# A nanobody against an HPr-rel-A system PqqD family peptide chaperone

Target, from a Gammaproteobacteria bacterium: MAGTDLWRANLPGFFHWAVWDDEEEEVFYHQGSGETLLLNPLGAFILKIIGSAEISTEKLVQLAANHFKLPIDQALIDCIEMSLRTFAQKGLIQTHARDYPEFQAG

Starting nanobody, numbered sequentially along the chain: QVQLVESGGGSVQAGGSLRLSCVASGDTSSIYDRGWFRQAPGKEREGVAALNTRDGSTYYADSVKGRFTVSLDNAKNTVYLQMNSLKPEDTALYYCAASGLNLYGTLMVELFDYWGQGTQVTVSA

The two are predicted to dock like this:
Amino acid sequence: MAGTDLWRANLPGFFHWAVWDDEEEEVFYHQGSGETLLLNPLGAFILKIIGSAEISTEKLVQLAANHFKLPIDQALIDCIEMSLRTFAQKGLIQTHARDYPEFQAG
Amino acid sequence: QVQLVESGGGSVQAGGSLRLSCVASGDTSSIYDRGWFRQAPGKEREGVAALNTRDGSTYYADSVKGRFTVSLDNAKNTVYLQMNSLKPEDTALYYCAASGLNLYGTLMVELFDYWGQGTQVTVSA
């Protein structure tokens, strides 16, 4: 993925979450597609961020490293990129080019 | 770089009102969301209110909804937080914040890139 492309959620208002008090994993449900996933903490973090903001892969890596108190290394980057590709393949997120106010028409 | 400077803090009695101001300077064309956060002694920083500068939408923490109003004066690059019906529980250091990300109505601390130094609000019983 190009480092300047932004991830955004497809219909983020359709993102739903369920958690149990003693579980690290979270259940995600997309109301529009019916997709249901069991997500580890990193996957849940990634999807919650993209459901709240348009964000580049680079910034997402920085946020994840800070949140989980991990170094920014190739292992973390690879994990995040794999998660992003998986979520995109399932139709939950997509990229678009960094926008110089293209949406000002709206 | 964006610089944020808060003002308007002070002491009031419960039931009173205050208006906080936050002036932004520098490369303000790169920020999309402006927000207010607060931190009471011994507590985590929490989101209070935010405004999306592209569409004007606002969002509030449940604890302040109906009492606080966020607004923007584009000509002055200034965001305001009008705080009415203040309670002792509102006592905190209030921070102005801004994000270079396009947010979907969120007060997640992690998504705000720029921060002011804070202005103290104290509400006495």

All structures, and all verdicts on whether binding gains, loses or holds, are computed rather than measured.

## CDR3 along target residues 51 to 55

Y104W+L111R ranks far lower than the starting design, which is the running best. In that design, binder Y104 lies against target P12 and G51 through E54, with a backbone hydrogen bond to S52, while binder L111 rests on target I49. The variant cannot be placed reliably, so neither the larger ring nor the new charge can be singled out.

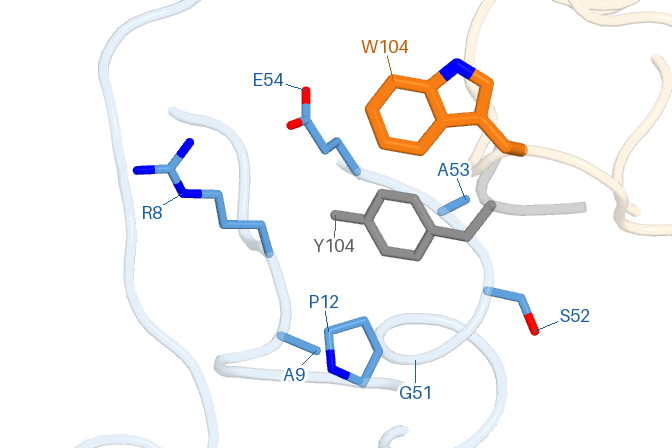
Y104W laid onto the earlier pose near target P12 and G51 to E54, with the old side chain gray, the new one orange and target residues blue. These views use one predicted model apiece and draw its polar contacts as dashes; the description keeps to bonds found in a majority of the models.

With N102D+D113N, predicted affinity falls sharply and the binding position becomes uncertain. Binder N102 had a backbone hydrogen bond to target E54, and binder D113 a salt bridge to target K59. Putting an acid beside E54 and neutralizing the partner of K59 could both be costly.

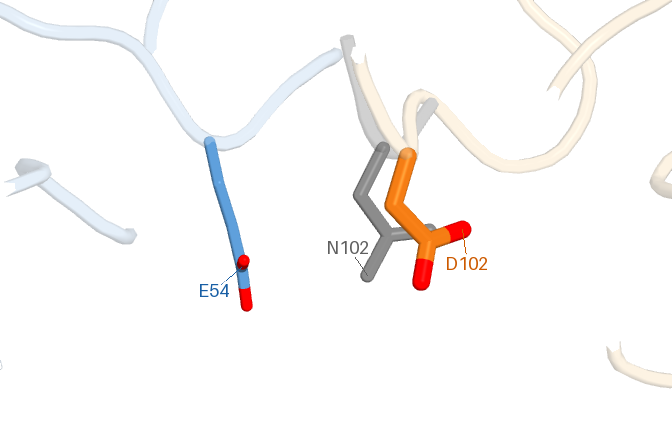
N102D laid onto the earlier pose beside target E54.

L103K+Y104M ranks lower. Binder L103 only grazed target S52 and A53, whereas the neighboring tyrosine made broad contact. With no dependable model of this complex, the cause stays open.

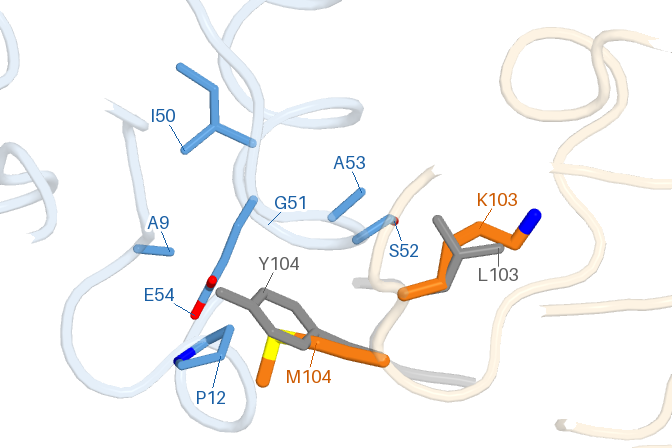
Y104M and L103K near target P12 and I50 to E54.

Predicted binding is essentially unchanged by L101E+N102I+Y104N. Binder E101 keeps the leucine's contact with target K59 but gives up A53 and I55, while I102 retains the backbone bond to target E54 and adds side-chain contact. Binder N104 covers less surface than tyrosine, but keeps the bond to target S52 and adds one to the G51 backbone. Gains and losses may cancel, and the starting design stays.

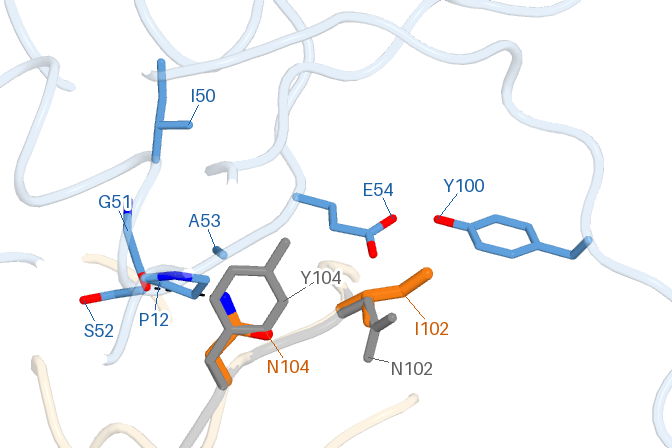
Y104N and N102I near target G51 to E54 and Y100.

N102R+V109I ranks higher and becomes the running best. Binder R102 preserves the backbone bond and lays its long side chain against target E54, and binder L111 gains contact with target S52. Binder position 109 has no lasting contact as valine or isoleucine. A positive charge near an acidic surface is a plausible explanation, though an indirect effect of I109 is possible.

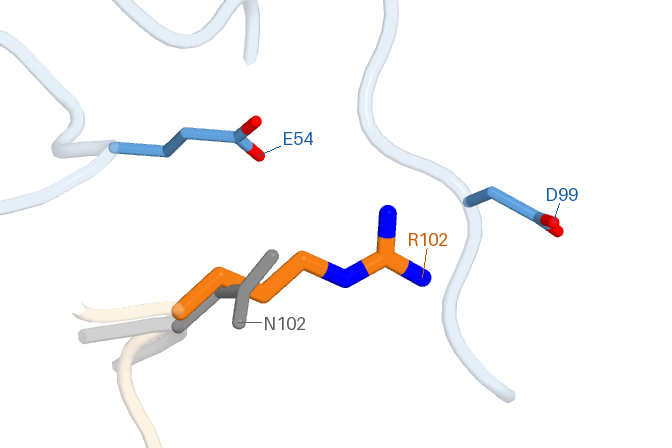
N102R with target E54 and D99.

L101V+Y104F ranks about level with the running best and is not kept. Binder position 101 now touches the target only lightly with either side chain. Binder F104 holds the backbone bond and the contacts with target S52, A53 and E54, but loses P12 and G51, suggesting that the tyrosine hydroxyl is dispensable.

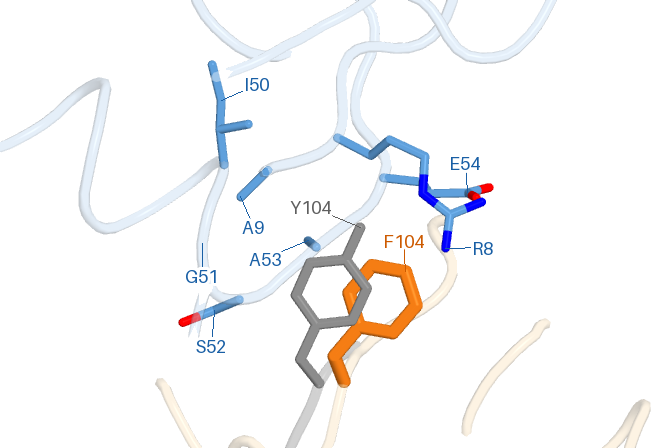
Y104F beside target I50 to E54.

Predicted binding is greatly reduced for L101Y+Y104W+T106N. Binder Y101 reaches target I55 and K59, W104 keeps the backbone bond to target S52, and N106 adds a hydrogen bond to that serine, where threonine simply rested against it. However, the nanobody shifts, and its L111 leaves target I49, S52 and A53. The added bulk may displace the loop, at a cost that new polar contacts do not repay.

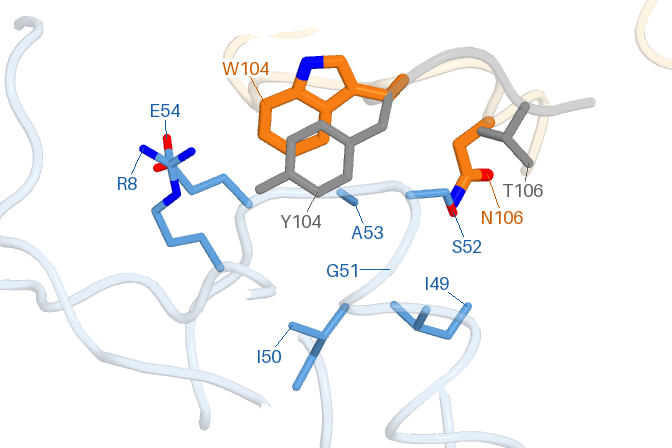
Y104W and T106N along target I49 to E54.

## CDR3 from target E54 to H67

Y104V+E110R ranks far lower, with no trustworthy placement on the target. The variant replaces the broadly contacting binder tyrosine with a short, branched side chain, and reverses the charge of binder E110, which hydrogen bonded to target H67. Either could be responsible.

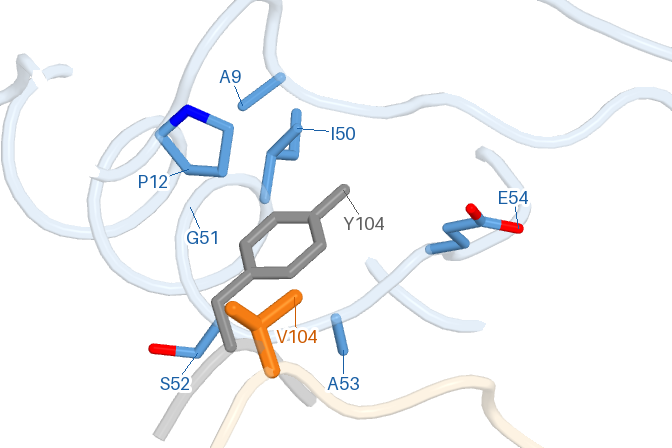
Y104V near target P12 and I50 to E54.

Predicted affinity also falls steeply with R102E+E110L+L111W, and the model again leaves the binding position unresolved. Binder position 102 turns acidic beside target E54, and L110 cannot make the side-chain hydrogen bond to target H67. Tryptophan may also be too large where binder L111 fitted against target I49, S52 and A53.

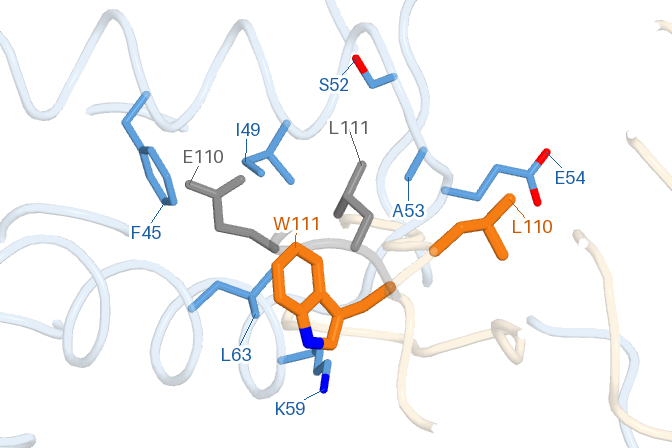
L111W and E110L laid onto the earlier pose near target F45, I49, K59 and L63.

R102V+Y104R+D113G leaves predicted binding about unchanged, so the running best stands. Binder V102 and R104 retain the backbone bonds to target E54 and S52, and touch target Y100 and P12 respectively. Binder G113 loses the salt bridge to target K59, but its backbone bonds to target Q104. Binder Y32 and G100 also engage target P101 and F103, so contacts with the target's tail may compensate.

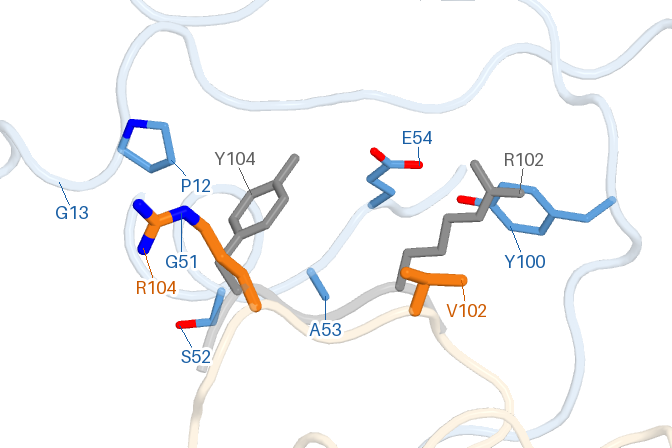
Y104R and R102V near target P12, S52 to E54 and Y100.

## CDR1, CDR3 and the target's tail

Y32R+L103F ranks lower. Binder R32 reaches target Y100, where the tyrosine had no steady contact, and the new binder phenylalanine touches target A53 as leucine did. Binder R102 gains a salt bridge to target E54, while L111 loses target S52. These contacts do not readily explain the decline.

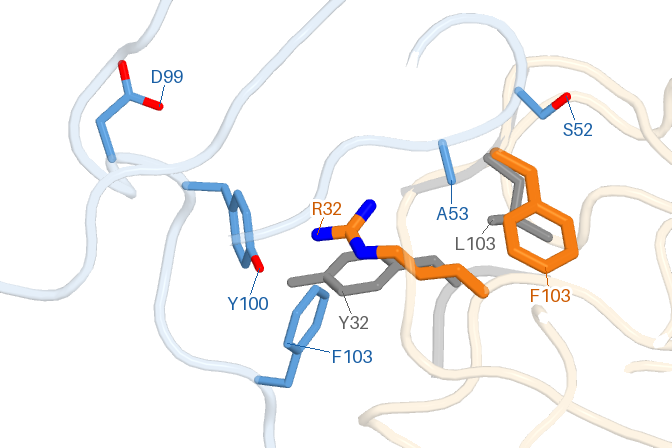
Y32R and L103F near target A53, D99, Y100 and F103.

For R102N+L103P, predicted binding is much reduced. The backbone bond from binder position 102 to target E54 disappears, and both new residues merely brush the target. Asparagine made that bond in the starting design, so the likelier culprit is proline, which restricts backbone shape.

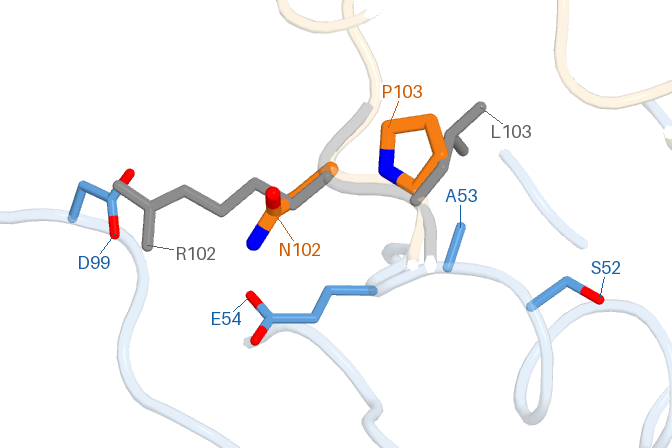
R102N and L103P beside target S52 to E54 and D99.

Predicted affinity rises with Y32Q+Y104F+E110D, which becomes the running best. Binder Q32 gains contact with target Y100, and F104 keeps the backbone bond to target S52 while lying along S52 to E54. The shorter binder D110 still bonds to target H67 and also meets F45. Y104F appeared earlier in a level variant, hinting that the other substitutions contribute, but none is isolated.

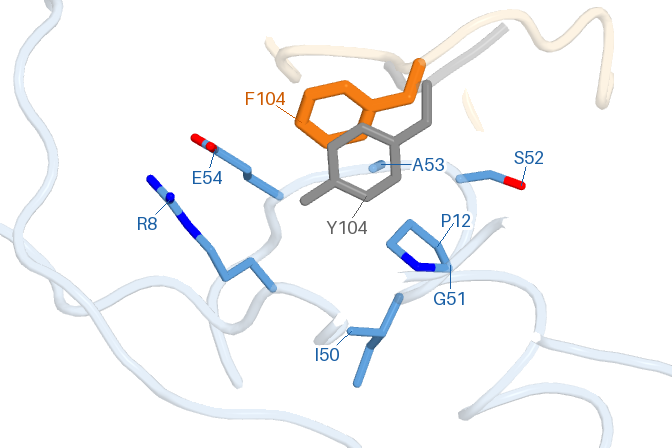
Y104F near target P12 and I50 to E54.

N52S+M108R ranks higher still and is carried forward. Binder position 52, in CDR2, has no steady target contact before or after. Binder R108 lies against target I49 as methionine did, presumably through its hydrocarbon stem. Binder D110 loses its bond to target H67 and L111 loses target A53, so the contact changes offer no clear reason for the gain.

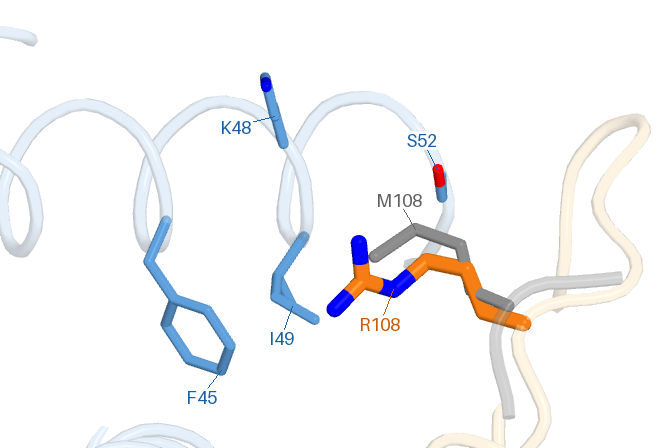
M108R near target F45, K48, I49 and S52.

G100D+L103V ranks far lower than this running best. Binder G100 lay close to target Y100 and F103, whereas the aspartate only skims target R98, and binder V103 loosens the contact with target A53. Binder Q32 and R102 both lose target Y100, and R102 loses a salt bridge it was making with target D99. A side chain at binder position 100 may crowd the tail away.

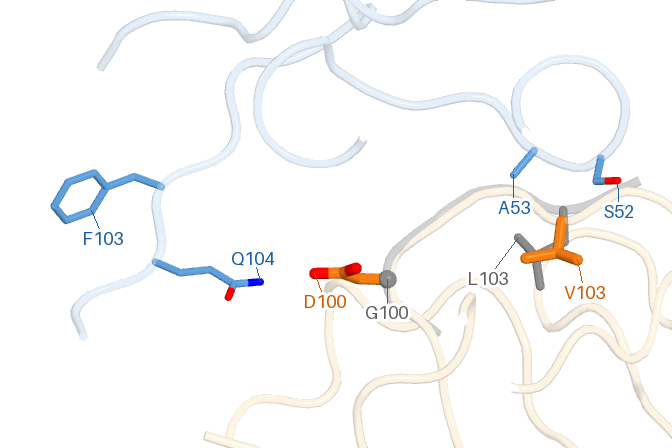
L103V and G100D near target S52, A53, F103 and Q104.

With D27T+G100T+R102E, predicted affinity falls a long way and the nanobody shifts. Binder T27 and T100 lose their predecessors' light contacts with the tail. Binder E102 keeps its backbone bond, but brings a like charge close to target E54 and gives up target D99 and Y100. Binder Q32 and Y114 also lose target Y100 and F103, consistent with repulsion and crowding disturbing this side of the interface.

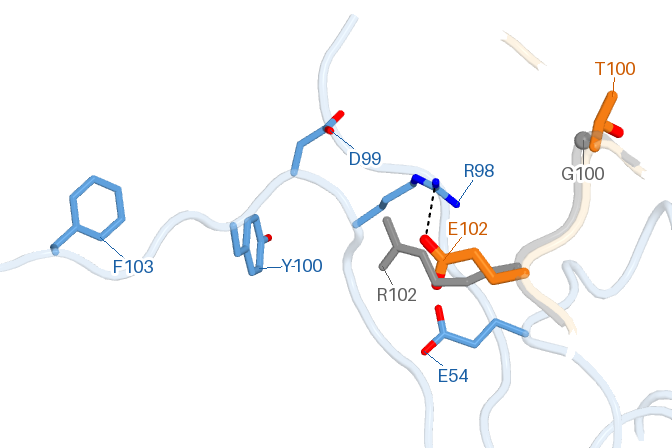
R102E and G100T near target E54, D99, Y100 and F103.

## What the target asks of a binder

The best design overall carries Y32Q+N52S+N102R+Y104F+M108R+V109I+E110D. It ranks far higher than the start, and its predicted interface is moderately confident.

Final sequence: QVQLVESGGGSVQAGGSLRLSCVASGDTSSIQDRGWFRQAPGKEREGVAALSTRDGSTYYADSVKGRFTVSLDNAKNTVYLQMNSLKPEDTALYYCAASGLRLFGTLRIDLFDYWGQGTQVTVSA

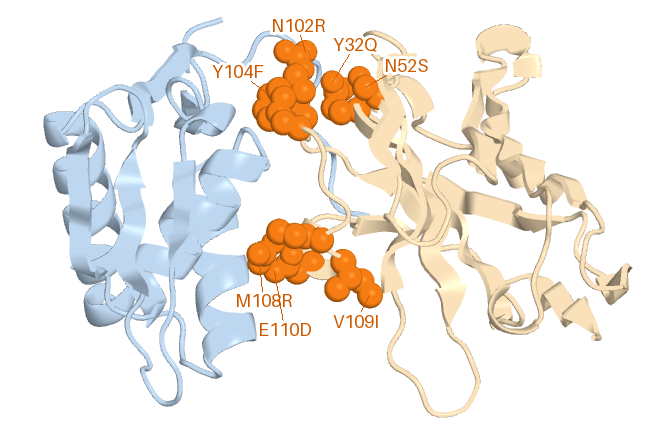
The final complex, with the target pale blue, the binder pale orange and side chains that differ from the start as orange spheres.

The predictions favor a CDR3 whose backbone pairs with target E54 and S52 through binder positions 102 and 104. Arginine suits 102, where it reaches target E54, D99 and Y100, although isoleucine and valine appear in level variants. Phenylalanine or tyrosine suits 104, and asparagine and arginine are tolerated in combination.

Around this core, the favored design keeps binder L101 on target I55, L103 on A53 and T106 on S52, with R108 and L111 offering hydrocarbon surface to target I49. Binder D113 pairs with target K59, though one variant holds its rank without that bridge. On the tail, binder Q32 meets target Y100, while binder V2, S30, D113 and Y114 gather around target F103.

The predictions argue against an acid at binder position 102, tryptophan at 104, and replacing G100, L103 or L111. Variants without an acid at 110 also rank far lower, although its bond to target H67 is absent from the final model. Every substitution was tested alongside others, so these preferences remain inferences.